Student: How can a small protein grip a surface that mixes aromatic rings, leucines and prolines with a few charged and polar groups? That is the problem posed by this site on a lipid/polyisoprenoid-binding YceI-like domain-containing protein from Actinomycetota.

The target sequence is: MATDVTPERLAGTWNFAPVHSAATFSVKYLVAPFRGELTDVQAQLEGGRLTGAVKVASIAVKDENLAAHLQGPDFFDAEQHPEIAFSSDRIEIDGDRVTLTGELTIKGVSQPVTATGTISGPTEDFMGNVRLGLSLEATIDRTAYGVSWNAPLPKGGNALGNDVTLAVELEFHKA

The starting minibinder, 64 residues long, is: QSSLYDEDKVFLYIKDGNYIIEYPDGEKLIISEELFLSLLKNYEPDFVFDENGELRMSVELLEQ

The predicted pose of the binder on its target:
């Protein structure tokens, strides 16, 4: 009814614009935020269904050894699991707000996820291209995916938080 | 470009049940949890991984 208007604004075939798209993650180490970027983002929006993947090898952090360890078996294990993947099962739009439910796969483990955020467009630019933007965020428990590395604290407990905020900015152009 | 030098960086990490600060000359001191957290909060660390798989935080102690 009024809550299911998603297919019309997202209807049809959309070409992904990777240059204007980005993915990031954030997790706490004690009181300090640890952030990184995944620079190789691919997505597909077809018939109101969103699928996407980011290449683990594209992790961009300042420290080269950290980048290598994030790709290793204690973290994402890029050799066996080169991509983090998402597939939507439902998209709800209410004004500019969007809620997606679907499956997120990390390290070969798939879990249901809810992402929320905003949609911009469709909007025609001065060149005649129809553009659509999605800005989405989800908080996940990394240990549910087997990404369990941590550093024990002297008095018990662990230094690295389990909740990871994943964020993605996606741009599409109408085919 | 920045005028900061490596001799102004310290490393913060947890090892063998201790909070450690390591200075550029290689000196290591055990510090309190309170000081460790204060340094992480006030100096916005960069995260690094050493070749032994230990997470460290690099912090500039000099103010600009």
């Amino acid at each position: 009814m009024a809550t299911d208007v998603t297919p019309e604004r997202l209807a049809g075939t959309w070409n992904f614009a990777p240059v204007h798209s980005a993915a990031t993650f954030s997790v706490k180490y004690l009181v300090a935020p640890f952030r990184g970027e995944l620079t190789d983002v691919q997505a597909q929006l077809e018939g109101g269904r969103l699928t996407g993947a980011v290449k683990v090898a594209s992790i961009a952090v300042k420290d080269e050894n950290l980048a290598a360890h994030l790709q290793g078996p204690d973290f994402f294990d890029a050799e066996q699991h080169p991509e983090i993947a998402f597939s939507s099962d439902r998209i709800e739009i209410d004004g500019d707000r969007v809620t997606l439910t679907g499956e997120l796969t990390i390290k070969g483990v798939s879990q249901p996820v809810t992402a929320t955020g905003t949609i911009s467009g469709p909007t025609e630019d001065f060149m005649g291209n129809v553009r659509l933007g999605l800005s989405l965020e989800a908080t996940i428990d990394r240990t549910a995916y087997g990404v369990s590395w941590n550093a024990p604290l002297p008095k018990g407990g662990n230094a690295l938080g389990n909740d990871v905020t994943l964020a993605v900015e996606l741009e599409f152009h109408k085919a | 470009q920045s005028s900061l030098y490596d001799e102004d960086k310290v490393f913060l990490y947890i090892k063998d049940g201790n909070y450690i600060i390591e200075y550029p000359d290689g000196e290591k001191l055990i510090i309190s949890e309170e000081l460790f957290l204060s340094l992480l909060k006030n100096y916005e660390p960069d995260f690094v991984f050493d070749e032994n798989g230990e997470l460290r935080m690099s912090v500039e102690l000099l103010e600009q």

Tutor: Every structure and binding effect here is computed, with no experimental measurement behind it. All edits are to the binder, and each mutant is compared with the parent sequence, meaning the best design so far.

Student: Which direction does affinity move with isoleucine in place of Glu33 and proline in place of Leu40?

Tutor: Downward, in the prediction. Glu33 has no steady target contact, while Leu40 rests against the target's Tyr29 and Leu30. The mutant cannot be placed with confidence, so its contacts are unknown. Proline may disrupt the binder's second helix, but neither edit is tested alone.

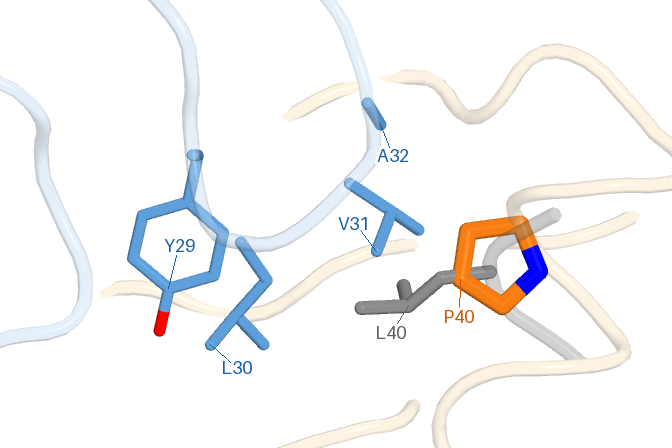
Proline in place of Leu40, with the old side chain gray, the new one orange, and target Tyr29, Leu30, Val31 and Ala32 blue. The close-ups each come from a single predicted structure, whose polar contacts are dashed; only those that persist from model to model count as bonds in the text.

Student: Would histidine in place of Tyr19 make a stronger or a weaker candidate?

Tutor: Much weaker, the prediction suggests. Tyr19, on the binder's second strand, lies against the target's Pro154, and the mutant has no reliable bound structure. Aromatic faces pair well with proline rings, and the smaller, more polar histidine probably covers this one poorly.

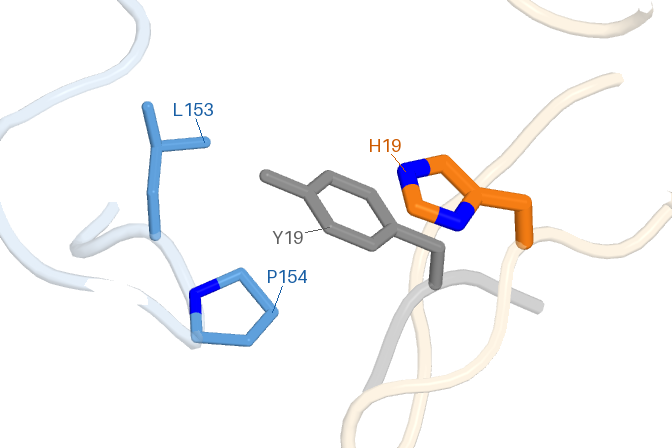
Histidine in place of Tyr19, beside target Leu153 and Pro154.

Student: Hypothetically, would valine in place of Phe47 make binding worse or better?

Tutor: Worse, as modelled. From the binder's fourth strand, Phe47 reaches the target's Tyr29, Pro33 and Phe34. Where the mutant sits is uncertain, but valine, though hydrophobic, is probably too short to span that patch.

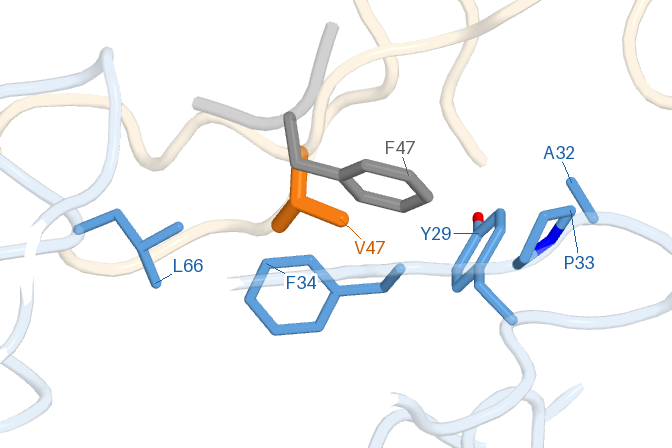
Valine in place of Phe47, near target Tyr29, Pro33 and Phe34.

Student: Describe how the mutant with histidine in place of Phe49 binds compared with the parent sequence.

Tutor: It is predicted to bind far more weakly. Phe49 nestles among the target's Asn65, Leu66, His69, Phe75 and Trp149, while its backbone hydrogen-bonds to target Asp63 and Asn65. No convincing complex emerges with histidine, whose polar nitrogens are likely costly to bury in this largely nonpolar pocket.

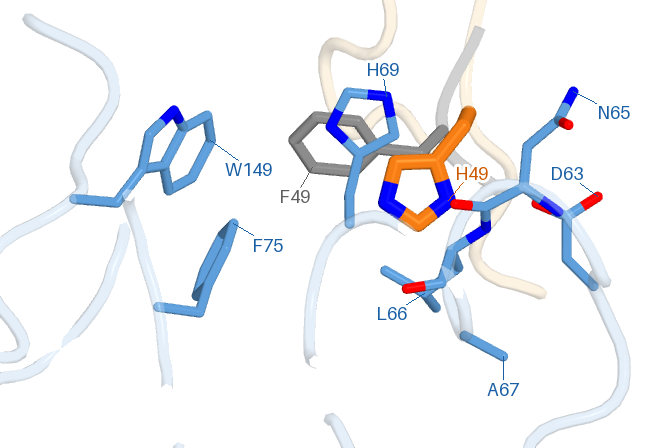
Histidine in place of Phe49, laid onto the parent's pose among target Asn65, Leu66, His69, Phe75 and Trp149.

Student: Which way does affinity go with aspartate in place of Leu55?

Tutor: Sharply downward, by computation. Leu55, on the binder's fifth strand, touches the target's Tyr29 and Trp149. The mutant's placement is unresolved; presumably a carboxylate gains too little from those rings to repay shedding its water.

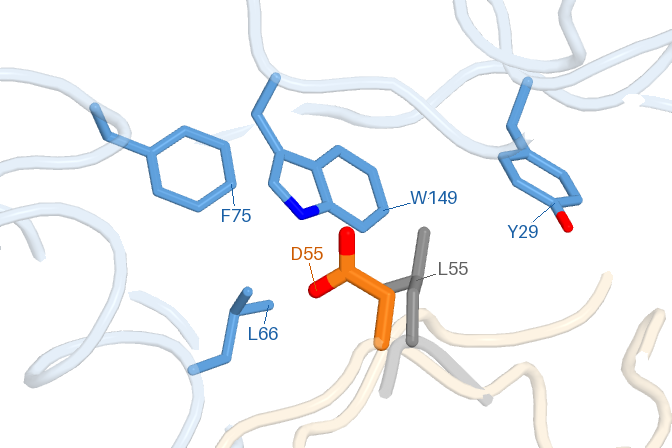
Aspartate in place of Leu55, laid onto the parent's pose near target Tyr29 and Trp149.

Student: Is the mutant with aspartate in place of Asn18 and phenylalanine in place of Met57 a stronger or a weaker candidate?

Tutor: Weaker, it seems from the prediction. Asn18 only grazes the target's Pro154, and Met57 leans on target Tyr29. The mutant has no dependable pose. Either the added charge or a rigid ring replacing a flexible chain could be responsible.

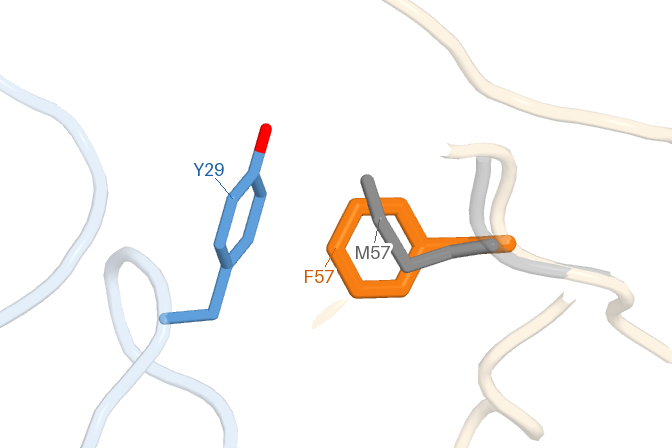
Phenylalanine in place of Met57, beside target Tyr29.

Student: Would arginine in place of Phe47 make the binder worse or better?

Tutor: Far worse at binding, as predicted. The ring that meets the target's Tyr29, Pro33 and Phe34 is gone, and no clear arrangement replaces it. Since valine costs less, this position appears to want nonpolar bulk and to tolerate charge particularly badly.

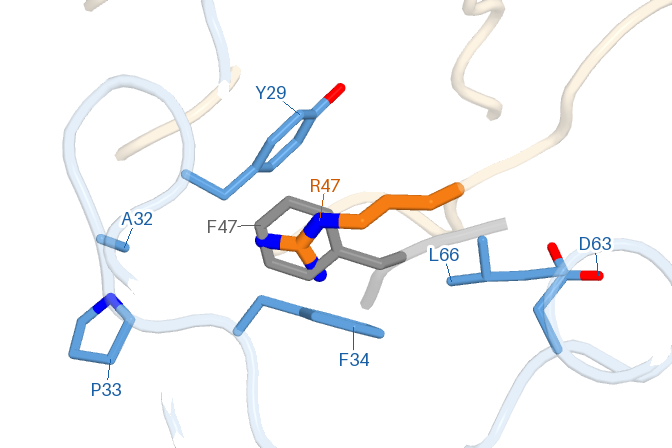
Arginine in place of Phe47, near target Tyr29, Pro33, Phe34 and Asp63.

Student: How does binding compare with lysine in place of Val48 and tyrosine in place of Phe49?

Tutor: It is expected to be far weaker than the parent's. Val48 lies against the target's Asp63, so lysine might seem a natural partner, but there is no trustworthy pose to show such a pairing. Tyrosine's hydroxyl may fit badly in the pocket that holds Phe49, although the two effects cannot be separated.

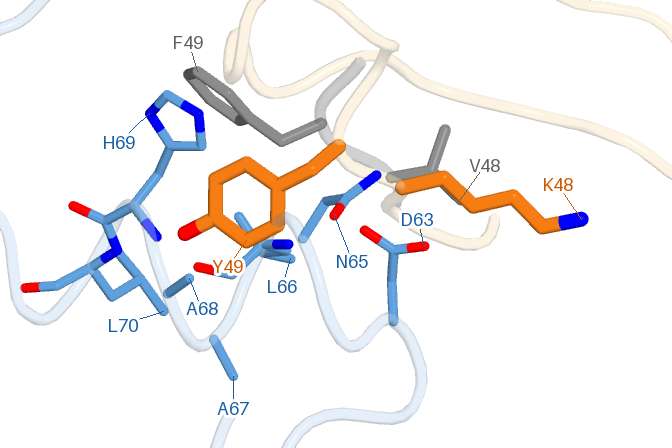
Lysine in place of Val48 and tyrosine in place of Phe49, laid onto the parent's pose near target Asp63, Asn65, Leu66 and His69.

Student: Where does affinity move with arginine in place of Phe49?

Tutor: Steeply downward, in the model, and the binder's position becomes uncertain. A charged group probably suits the target's Leu66, Phe75 and Trp149 poorly. Histidine, tyrosine and arginine all add polarity where the parent buries a plain hydrocarbon ring.

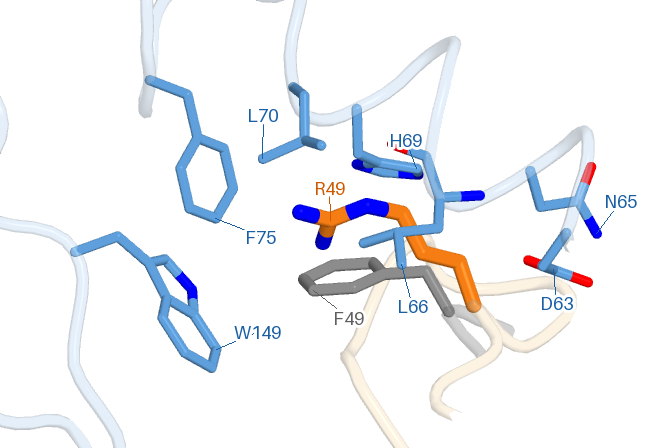
Arginine in place of Phe49, laid onto the parent's pose among target Leu66, His69, Phe75 and Trp149.

Student: Would asparagine in place of Leu40 and glutamine in place of Glu51 give a stronger or a weaker candidate?

Tutor: A weaker one is predicted, with no settled pose. The binder's Glu51 sits in a loop without a steady partner, so suspicion falls on losing Leu40 against the target's Tyr29 and Leu30. Asparagine, like proline, is smaller than leucine and poor in helices, but again the edit is not isolated.

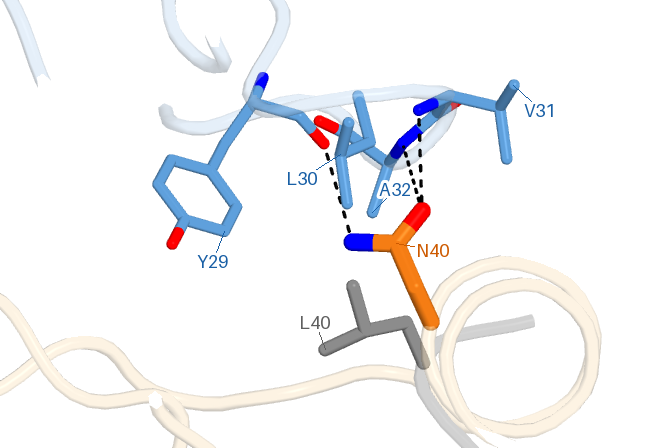
Asparagine in place of Leu40, near target Tyr29 and Leu30.

Student: Hypothetically, is binding worse or better with glutamate in place of Asp46?

Tutor: Neither; it is computed to be about the same. Both acids form a salt bridge with the target's Lys62. The longer glutamate also rests against that lysine, without evident benefit. The starting design remains the parent sequence.

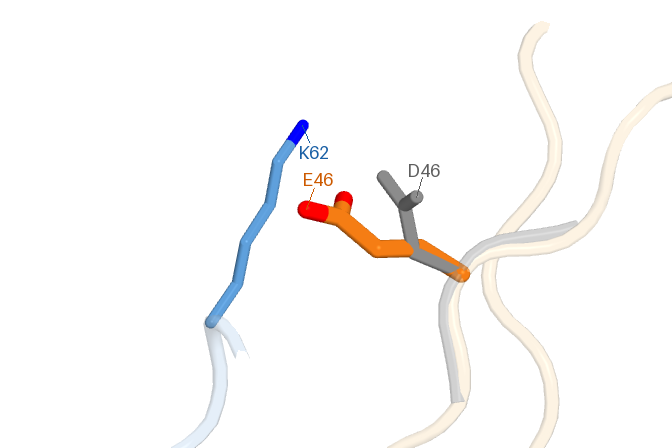
Glutamate in place of Asp46, beside target Lys62.

Student: Describe how the mutant with isoleucine in place of Phe36 binds.

Tutor: It is predicted to bind far more tightly, and it becomes the parent sequence. Phe36 presses on the target's Leu30, whereas isoleucine only brushes it. Along the same binder helix, Leu37 and Lys41 gain contact with target Val31, while Leu40 loses target Tyr29. The smaller side chain may let the helix settle more comfortably against this target loop.

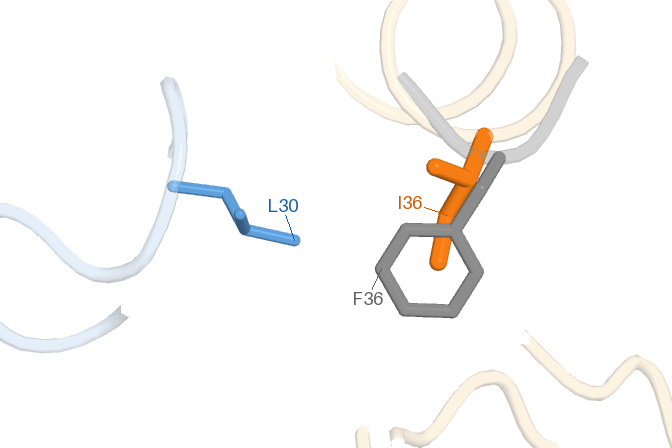
Isoleucine in place of Phe36, beside target Leu30.

Student: Which direction does affinity take with phenylalanine in place of both Val48 and Leu55?

Tutor: Upward, by prediction, and both edits are carried forward. Phe48 keeps valine's contact with the target's Asp63, and Phe55 keeps leucine's with target Tyr29 and Trp149. The binder's Phe49 loses its backbone hydrogen bond to Asp63. Broader ring surfaces may outweigh that loss, but neither edit can take the credit alone.

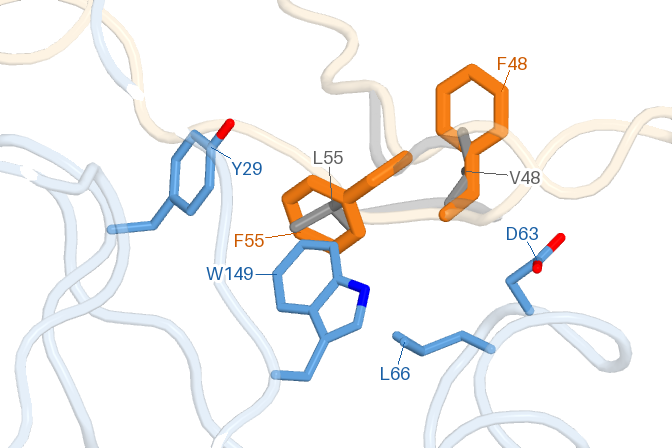
Phenylalanine in place of both Val48 and Leu55, near target Tyr29, Asp63, Leu66 and Trp149.

Student: Would leucine in place of Tyr19 be a stronger or a weaker candidate?

Tutor: Much weaker, as modelled. In this parent, Tyr19 touches the target's Leu153 as well as Pro154, and the mutant cannot be positioned reliably. Taken with histidine, this suggests that neither a small ring nor hydrophobicity alone replaces tyrosine's broad face.

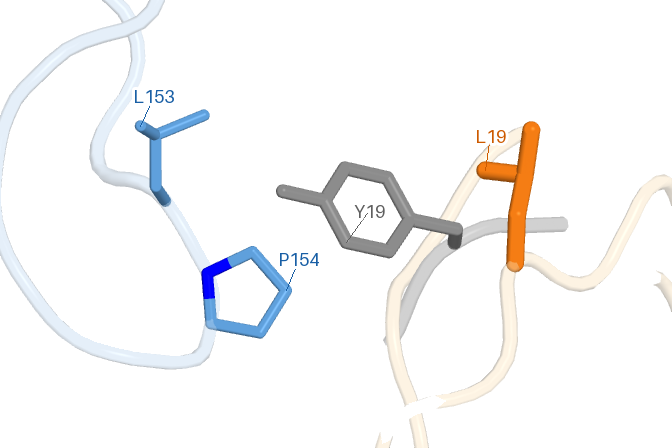
Leucine in place of Tyr19, laid onto the parent's pose beside target Leu153 and Pro154.

Student: Would tyrosine in place of Phe55 make binding worse or better?

Tutor: Far worse, according to the prediction. Phe55 sits against the target's Tyr29 and Trp149, and one added hydroxyl leaves the whole pose in doubt. As with aspartate here, the likely trouble is a polar oxygen in nonpolar surroundings, though crowding could contribute.

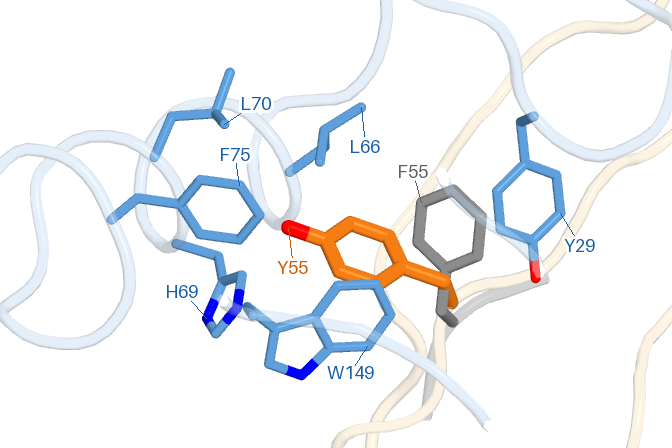
Tyrosine in place of Phe55, near target Tyr29, Leu66, Phe75 and Trp149.

Student: How does glutamate in place of Asp46 compare on the current parent sequence?

Tutor: The mutant is expected to bind much as the parent does, so aspartate stays. The salt bridge to the target's Lys62 again survives, perhaps because a flexible lysine accommodates either length of acid.

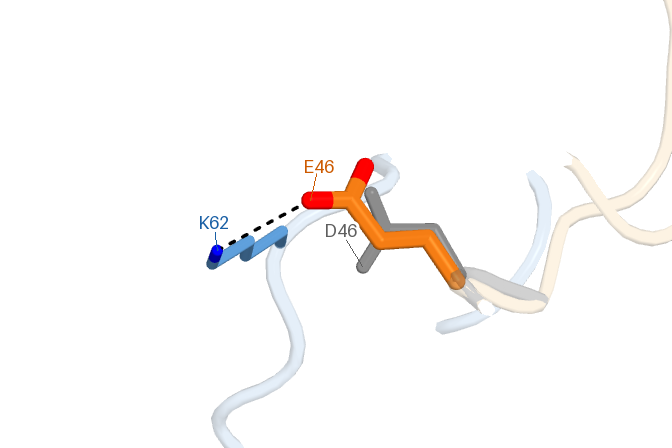
Glutamate in place of Asp46, with target Lys62.

Student: Which way does affinity move with lysine in place of Arg56?

Tutor: Upward, in the computation, and this mutant becomes the parent sequence. Neither side chain on the binder's fifth strand has a lasting target contact, and elsewhere binder Tyr19 loses touch with target Leu153. The contacts do not explain the gain.

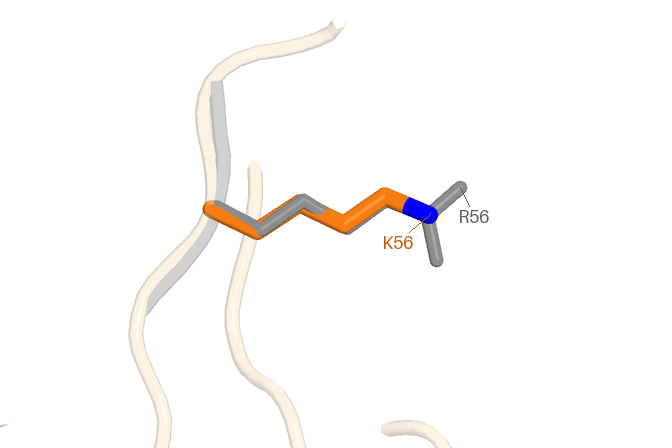
Lysine in place of Arg56, with no target residue close enough to be drawn.

Student: Is the mutant with arginine in place of Leu35 a stronger or a weaker candidate?

Tutor: Far weaker, the prediction suggests, so leucine stays. Leu35, in the binder's second helix, makes no steady contact with the target, yet the mutant yields no credible complex. Leucine might support the binder's own fold, but the interface offers no explanation.

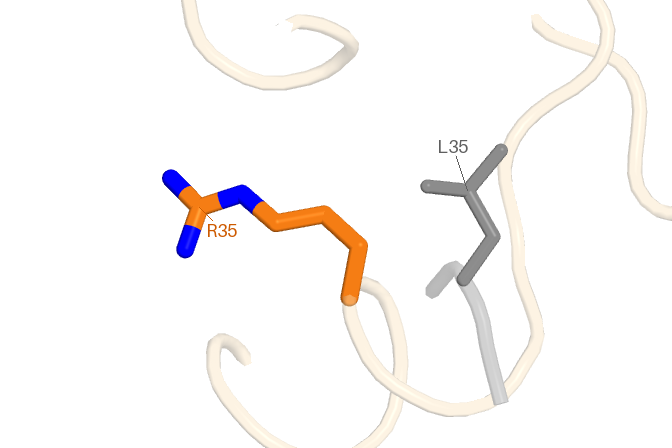
Arginine in place of Leu35, laid onto the parent's pose, with no target residue close enough to be drawn.

Student: Which design comes out best overall?

Tutor: The one with isoleucine in place of Phe36, phenylalanine in place of both Val48 and Leu55, and lysine in place of Arg56. It is predicted to bind far better than the starting design, and its interface is modelled with confidence.

Its sequence is: QSSLYDEDKVFLYIKDGNYIIEYPDGEKLIISEELILSLLKNYEPDFFFDENGEFKMSVELLEQ

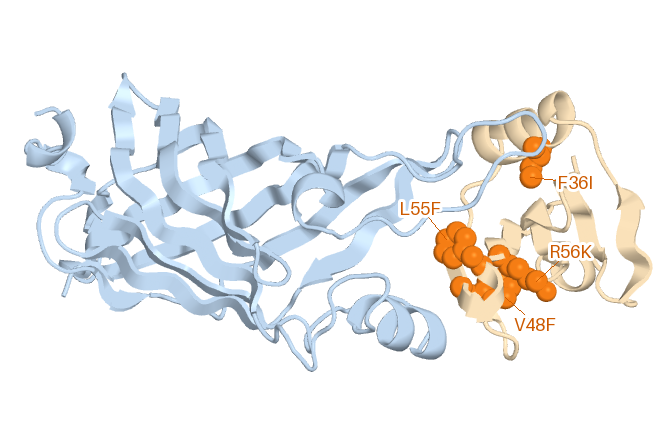
The whole final complex, with the target pale blue, the binder pale orange, and side chains that differ from the start as orange spheres.

Student: So what does this target want from a binder?

Tutor: The predictions favor a nonpolar aromatic core: binder Phe47 against target Tyr29, Pro33 and Phe34; binder Phe49 in the pocket lined by target Leu66, His69, Phe75 and Trp149, with a backbone hydrogen bond to target Asn65; and binder Phe55 against target Tyr29 and Trp149. The gain with Phe55 comes jointly with binder Phe48, which lies over target Asp63.

Around that core, they favor the binder's Tyr19 on target Pro154, and accept either acid at binder position 46 opposite target Lys62. On the binder's helix, they prefer isoleucine to phenylalanine at 36, with Leu37, Leu40 and Lys41 covering target Leu30 and Val31.

They argue against polar or charged side chains at binder positions 47, 49 and 55, even a lone hydroxyl at 55, and against smaller side chains at 19 and 47. They also warn against treating a position such as binder Leu35 as free to change merely because it has no steady contact with the target.